Mutating a helical minibinder against a DinB-like protein

The target was a DinB-like domain-containing protein from Streptomyces.

Target sequence: MGLIEFLRARLDEDRAVAEAAPAGPWKAAPGDDEGTWRVLGGFSTHERFNSATDTREITTRREEVAGPGLGAGGVRSEGAAVHMARHDPERVLAAVDAQRRILDEFVTSLTQRDKENDETFGLTDWNFEPTALPLLRLLALPYADHPDYQDEWRP

Starting binder sequence: NKQTKKEKEKDEKLLEELIKRFKELKKEAKKANKEGAPIEKLLSLARQINEVNDLMYAVTRRLQQ

Predicted structure:
Amino acid sequence: MGLIEFLRARLDEDRAVAEAAPAGPWKAAPGDDEGTWRVLGGFSTHERFNSATDTREITTRREEVAGPGLGAGGVRSEGAAVHMARHDPERVLAAVDAQRRILDEFVTSLTQRDKENDETFGLTDWNFEPTALPLLRLLALPYADHPDYQDEWRP
Amino acid sequence: NKQTKKEKEKDEKLLEELIKRFKELKKEAKKANKEGAPIEKLLSLARQINEVNDLMYAVTRRLQQ
């Protein structure tokens, strides 16, 4: 697996994880017990059947992403709750999408330049190695513990 | 407008020198990368490679006028 293909796969995995999580924006809030915290998700719409009126009702509430639920406890650290809320799925999706677009535009631009160099001067595959690799290796660092990560990519 | 024969010969020689410099810079960057040079050096080499490559195209456009 090449470095670019590795990065695309990791970004796609991060997107999938964020898409499966409760929608944002997330918010840190006090817990029910003193010294505890919770993480609330975005507003979601729920339909409920009202048997008294024999009708469907629509309500809106924040879902609890992390917290005590019906029990005791919750998030024991304000810092943890704030960190979780700051890195909600919408922020992650925006970052992944931006990084994926930068990566794809970067690769497209270098591929076009390599093609032009080959056609014009008879030079081949020279722009990716010396100009791209240092930046791509830095982008891959967050994924260095992945089984497919290759140690020669480490900067 | 159109280059003289002498100006064209100068640009053809300049282009050959630029291509040689481009190849040397790419070899230097590949070596520096393998040796784990600081990222600032690798980025400086990348900038120089791109600048030389741009000059190659600029000279080529002049020769095609």

All structures and binding changes described here were computed from predicted interfaces, and none was measured.

For the T60Y variant, predicted affinity rose relative to the starting design. Thr60, on the binder's second helix, had only grazed the target's Thr120 and Phe121, whereas tyrosine lay against both. Its larger ring probably covered surface that threonine could hardly reach. This variant became the best design so far.

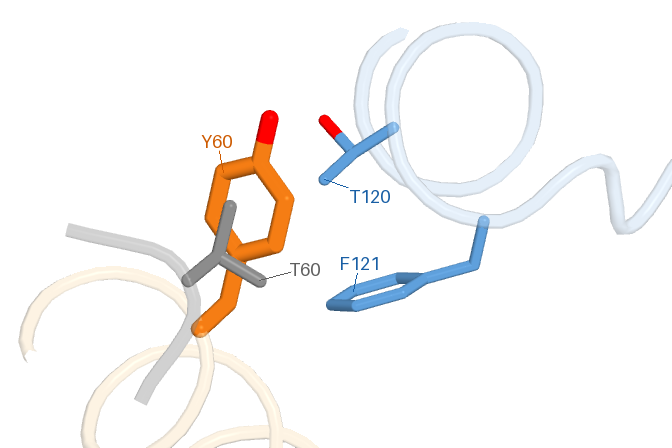
T60Y beside target Thr120 and Phe121, with the old side chain in gray, the new one in orange and target residues in blue. Here and below, any dashes link polar atoms that lie close in one sampled model; only those that persist from model to model count as bonds in the text.

I19E, compared with the best design so far, was predicted to bind about equally well. Ile19, on the first helix, made only glancing contact with target Phe121 and Leu123, and glutamate still brushed Phe121. The position seemed peripheral enough to tolerate a charge. Isoleucine stayed.

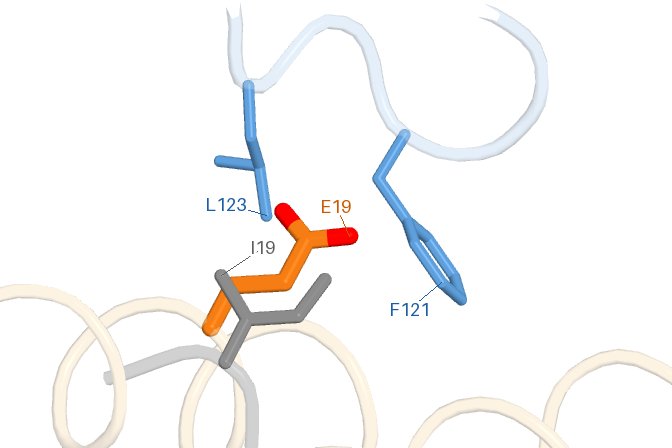
I19E with target Phe121 and Leu123.

When K26M/Y57W was introduced, modelled binding improved. On the first helix, methionine gave up lysine's hydrogen bond to the backbone of target Asp125, but kept Trp126 and Pro130 and added Phe128. On the second, tryptophan lost tyrosine's backbone hydrogen bonds but still bonded to target Asn117 and rested against Glu116, Thr120 and Phe121. Extra nonpolar contact may have outweighed the lost bonds, though neither mutation could be credited alone. Both were carried forward.

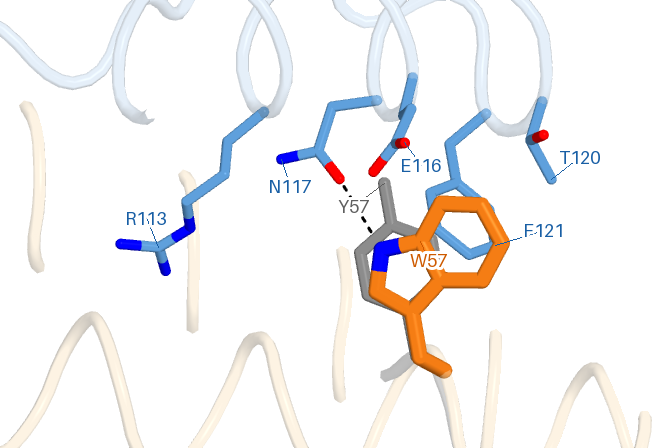
Y57W with target Arg113, Glu116, Asn117, Thr120 and Phe121.

With F22Y/Y60R, the binder was expected to bind less well. Arg60 reached the same target residues as tyrosine had. At position 22, on the first helix, tyrosine kept target Leu123 but lost Phe128, as did the binder's Met26 and Ile49. The added hydroxyl may have disturbed this nonpolar cluster, although Arg60 could also have contributed. The pair was dropped.

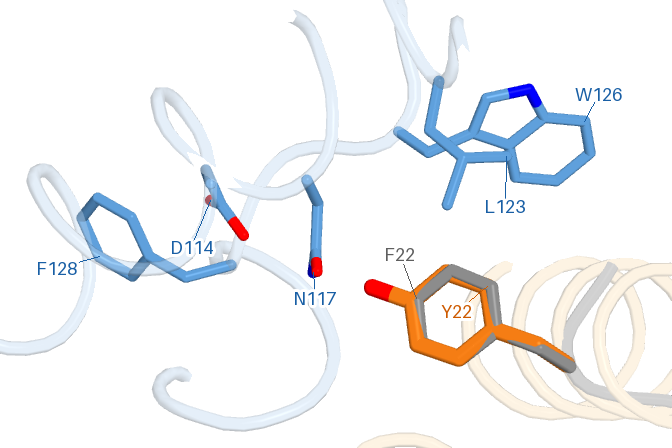
F22Y with target Asp114, Asn117, Leu123, Trp126 and Phe128.

K23L/I39K/L42Y/N50E gave much weaker predicted binding and was discarded. On the second helix, Tyr42 gained a hydrogen bond to target Arg137, and Glu50 formed a salt bridge with Arg113. However, Lys39 lost isoleucine's hold on target Pro134 and scarcely reached Leu138, while Leu23 on the first helix lost Trp126. The new polar pairings apparently could not make up for the lost packing.

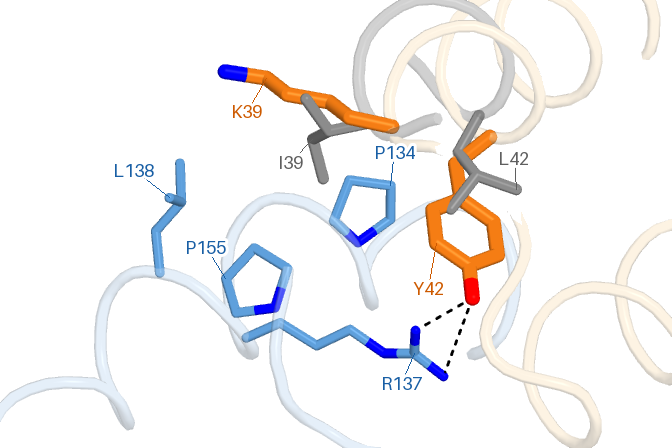
L42Y and I39K with target Pro134, Arg137, Leu138 and Pro155.

For F22R/L43D, predicted affinity fell sharply. Arg22 kept target Leu123 but lost Phe128. Leu43, on the second helix, had sat against target Pro134 and Leu135, while aspartate only skimmed the proline. Both mutations put a charge against nonpolar surface, where shedding water is costly, and neither was kept.

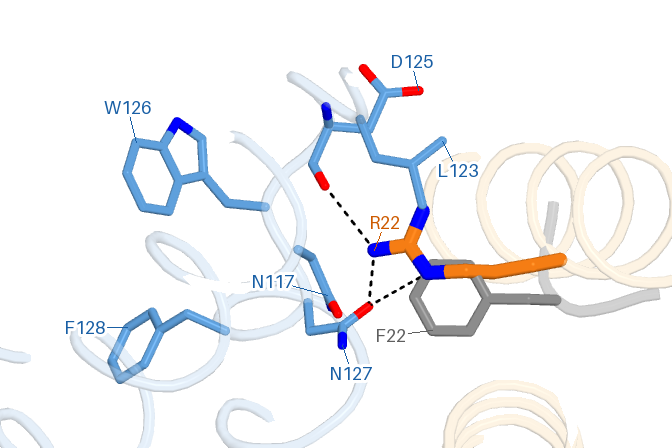
F22R with target Asn117, Leu123, Asp125, Trp126, Asn127 and Phe128.

T4N/K6G came out about level with the best design so far in predicted binding. These positions, in the binder's opening loop and first helix, had no lasting contact with the target before or after, which probably explained the indifference. The pair was not adopted.

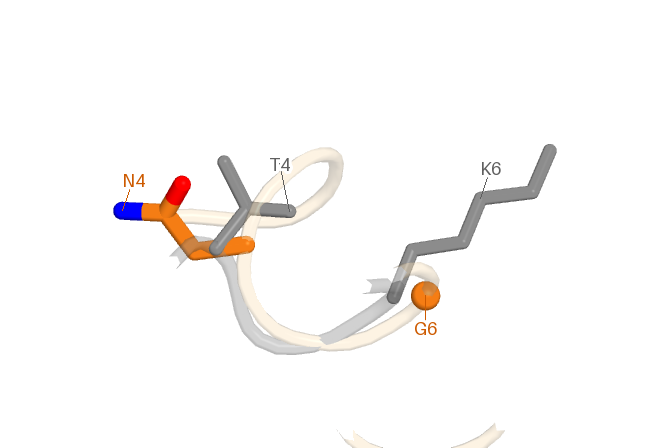
T4N and K6G, with no target residue close enough to be drawn.

When A46L was introduced, modelled binding declined steeply. Ala46, on the second helix, had nestled against target Thr131. Leucine met Phe128, Leu133 and Pro134 instead, while the binder's Phe22 lost Phe128 and its Met26 and Lys30 lost Pro130. A larger side chain in this tight spot probably pushed the surrounding interface out of place, so alanine remained.

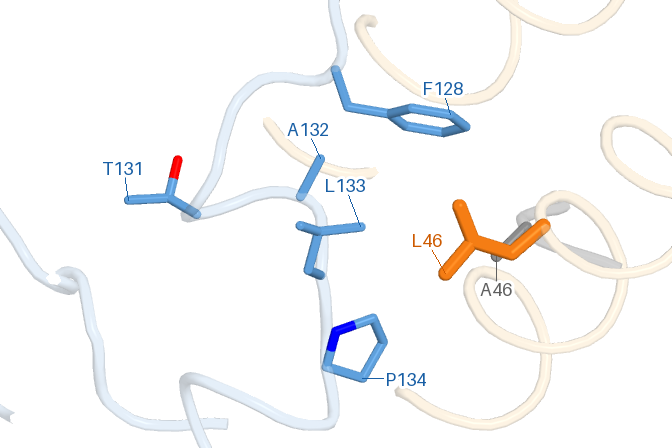
A46L with target Phe128, Thr131, Ala132, Leu133 and Pro134.

With M26L/K27I/L42W/Y60Q, the binder was expected to bind worse. Ile27, Trp42 and Gln60 kept their predecessors' partners, but Leu26 no longer reached target Phe128. The binder's Ile39 and Leu43 also lost target Pro134, perhaps crowded by the bulky tryptophan, and Leu43 lost Leu135. No single cause could be isolated, and the set was dropped.

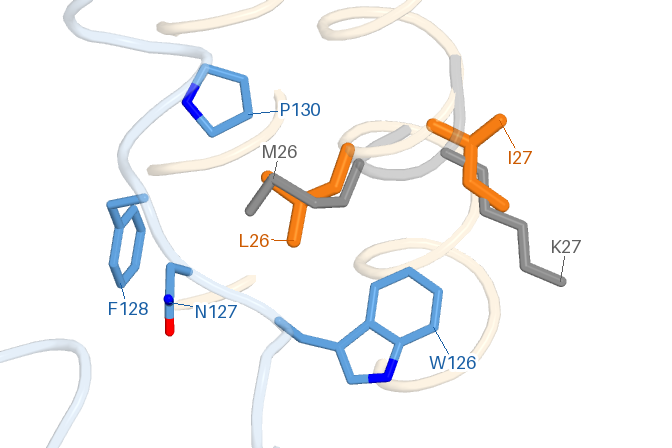
M26L and K27I with target Trp126, Asn127, Phe128 and Pro130.

N50F was predicted to bind much like the best design so far. Asparagine's hydrogen bond to target Arg113 gave way to ring contacts with Leu110, Arg113, Phe128 and Thr131. The binder's Asn53 and Asp54 took up polar bonding to Arg113, while Met26 lost Phe128. Gains and losses seemed to cancel, and the mutation was not adopted here.

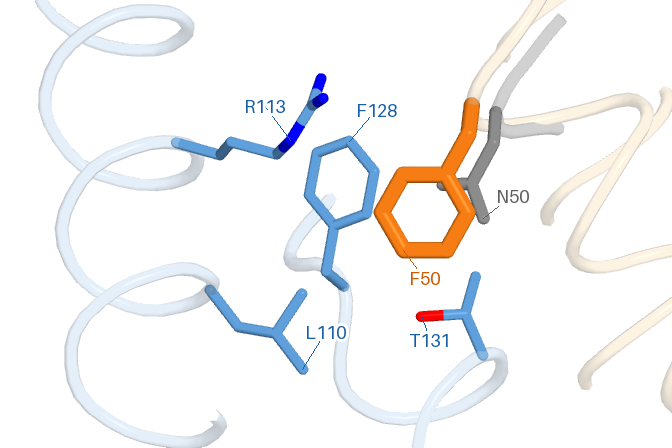
N50F with target Leu110, Arg113, Phe128 and Thr131.

For N50L/Y60L, predicted affinity stayed about level. Leu50 lay against target Arg113 and Phe128, and the binder's Asn53 and Asp54 again bonded to the arginine. Leu60 retained target Phe121 but lost Thr120. Either both mutations mattered little or they offset each other, and the design was left unchanged.

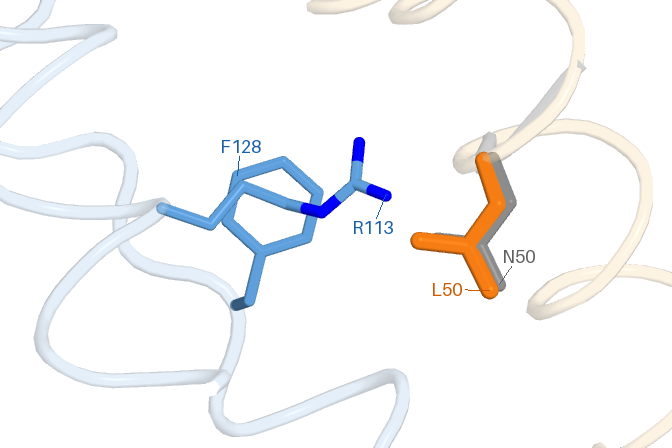
N50L with target Arg113 and Phe128.

I19S also matched the best design so far in predicted binding. Ile19 by now rested against target Phe121, and serine lost that contact, merely brushing Leu123. Together with I19E, this suggested that the side chain contributed little. Isoleucine was retained.

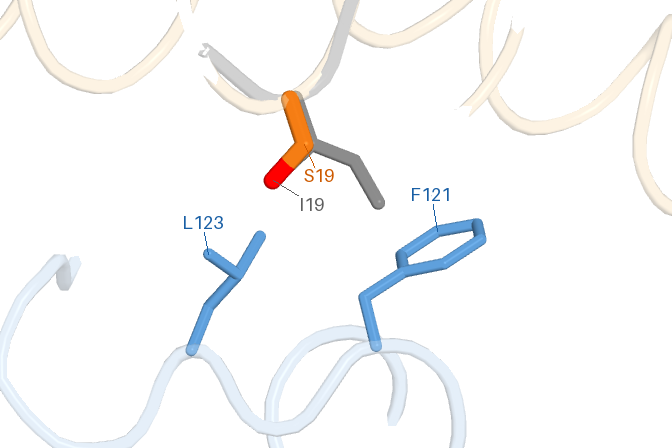
I19S with target Phe121 and Leu123.

When K23F/W57M was introduced, modelled binding declined. Phe23 met target Leu123 and Trp126, just as lysine had. Met57 still touched target Glu116, Asn117, Thr120 and Phe121, but lacked tryptophan's broad ring and its hydrogen bond to Asn117. That was a plausible cause, though the binder's Met26 also lost Phe128. Neither mutation was kept.

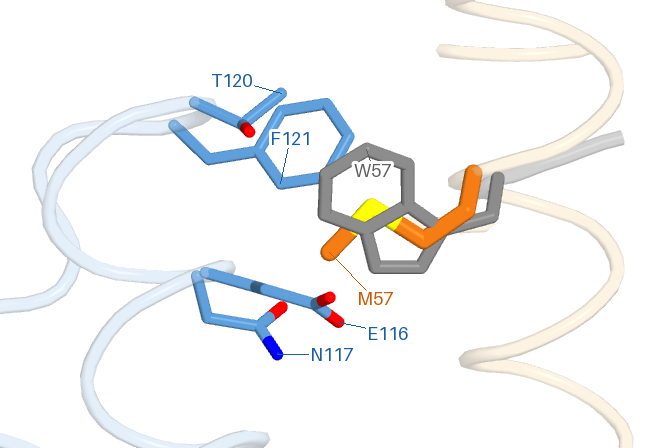
W57M with target Glu116, Asn117, Thr120 and Phe121.

With F22M, the binder was expected to bind less well. Methionine kept target Leu123 but exchanged Phe128 for Trp126, while the binder's Lys23 and Lys27 lost Trp126 and Met26 lost Phe128. This lone mutation suggested that being nonpolar was not enough, and that phenylalanine's shape helped organize contacts with this target loop. Phe22 stayed.

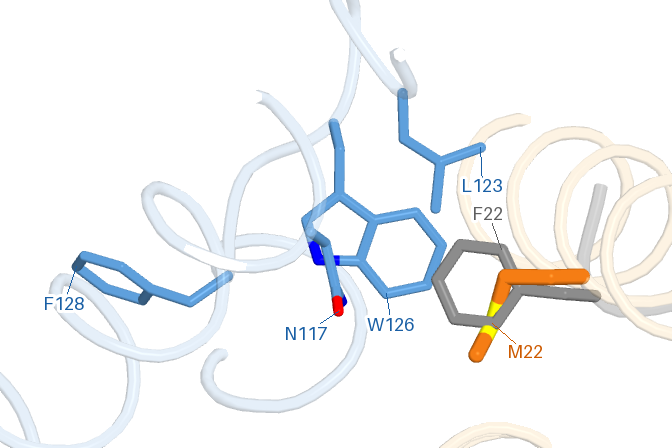
F22M with target Asn117, Leu123, Trp126 and Phe128.

F22I/K27Y/I49L/W57L gave far weaker predicted binding and was rejected. Ile22 and Leu49, on opposite binder helices, both lost target Phe128, and Tyr27 lost Trp126. Leu57 kept only target Phe121 and could not hydrogen-bond to Asn117. Weakening several neighboring contacts at once probably accounted for the size of the fall.

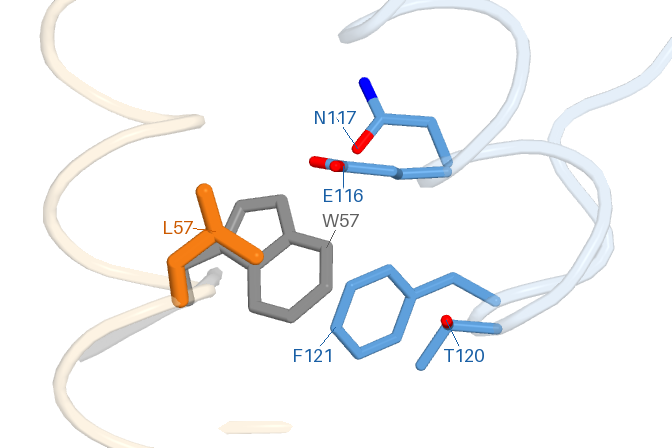
W57L with target Glu116, Asn117, Thr120 and Phe121.

For L42Q/L43F/A46S/N50F, predicted affinity rose. Gln42 stayed against target Pro134, and Phe43 added Leu138 to leucine's contacts with Pro134 and Leu135. Ser46, still small, kept target Thr131 and hydrogen-bonded to its backbone. Phe50 lay against target Leu110, Arg113, Phe128 and Thr131, with the binder's Asn53 and Asp54 bonding to Arg113. Because N50F alone had been neutral, the gain probably needed at least one of the other mutations. All four were carried into the new best design so far.

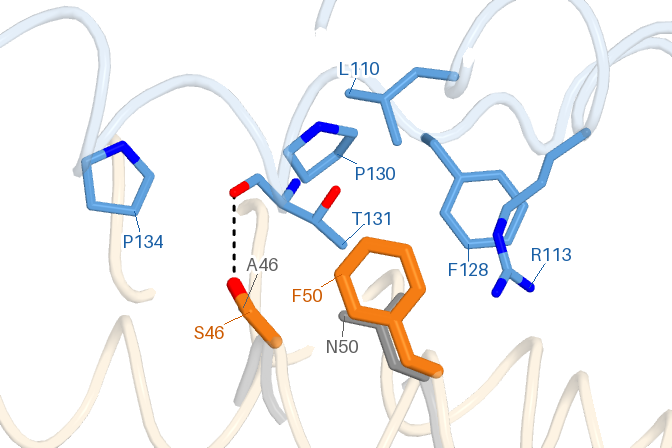
N50F and A46S with target Leu110, Arg113, Phe128, Pro130, Thr131 and Pro134.

F50A/N53Q/D54N/Y60S fell short of the best design so far in predicted binding. Ala50 made no lasting target contact, Gln53 kept its hydrogen bond to target Asn117 but lost Arg113, and Asn54 gave up the salt bridge. Ser60 lost target Thr120, and the binder's Trp57 lost its bond to Asn117. Stripping Arg113 of its partners probably contributed, and the set was dropped.

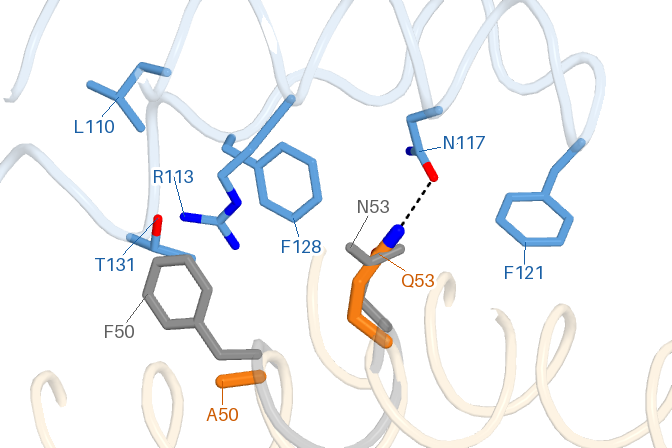
N53Q and F50A with target Leu110, Arg113, Asn117, Phe121, Phe128 and Thr131.

When Q42H/F50Y was introduced, modelled binding declined. His42 stayed against target Pro134, but the neighboring binder Phe43 lost that contact. Tyr50 gained a hydrogen bond to target Thr131 and lost Leu110. The bond apparently did not repay the lost packing, though either mutation could have been responsible. Neither was kept.

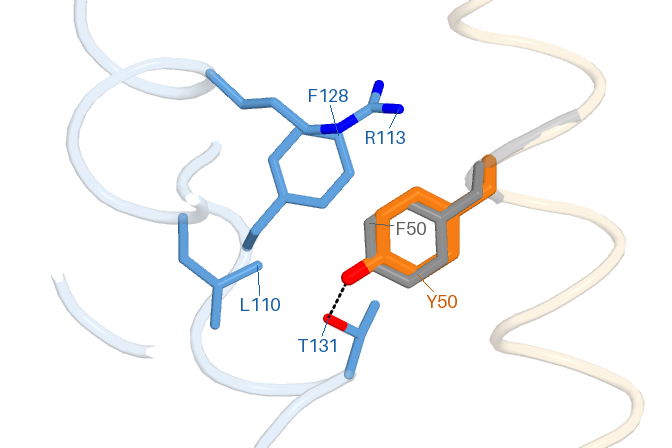
F50Y with target Leu110, Arg113, Phe128 and Thr131.

The best design overall therefore carried K26M/L42Q/L43F/A46S/N50F/Y57W/T60Y. It had a confidently modelled interface and was predicted to bind far better than the starting design.

Final binder sequence: NKQTKKEKEKDEKLLEELIKRFKELMKEAKKANKEGAPIEKQFSLSRQIFEVNDLMWAVYRRLQQ

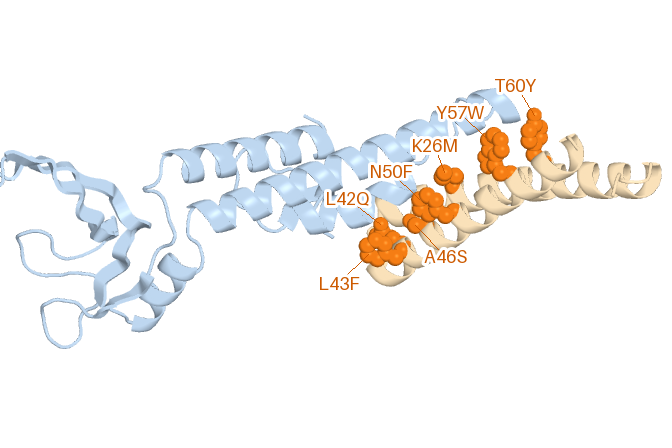
The whole final complex, with the target in pale blue, the binder in pale orange and side chains that differ from the start as orange spheres.

For this target, the predictions favored nonpolar coverage supported by a few polar bonds. The binder's Phe22, Met26 and Ile49 gathered around target Phe128, and every replacement of Phe22 came with weaker predicted binding. Tryptophan at binder position 57 and tyrosine at 60 suited target Thr120 and Phe121, with the tryptophan also bonding to Asn117. Nonpolar residues at 39 and 43 suited the patch formed by target Pro134, Leu135 and Leu138. Position 46 favored a small residue, alanine or serine, against target Thr131. Position 50 accepted asparagine, leucine or phenylalanine, and with the nonpolar choices Asn53 and Asp54 bonded to target Arg113. Binder positions 4, 6 and 19 tolerated the changes tried.

The predictions argued against bulk at 46 and, less directly because those mutations came in groups, against charges at 22, 39 and 43 and nonaromatic residues at 57. They also discouraged accepting a new hydrogen bond or salt bridge at the price of the packing around it.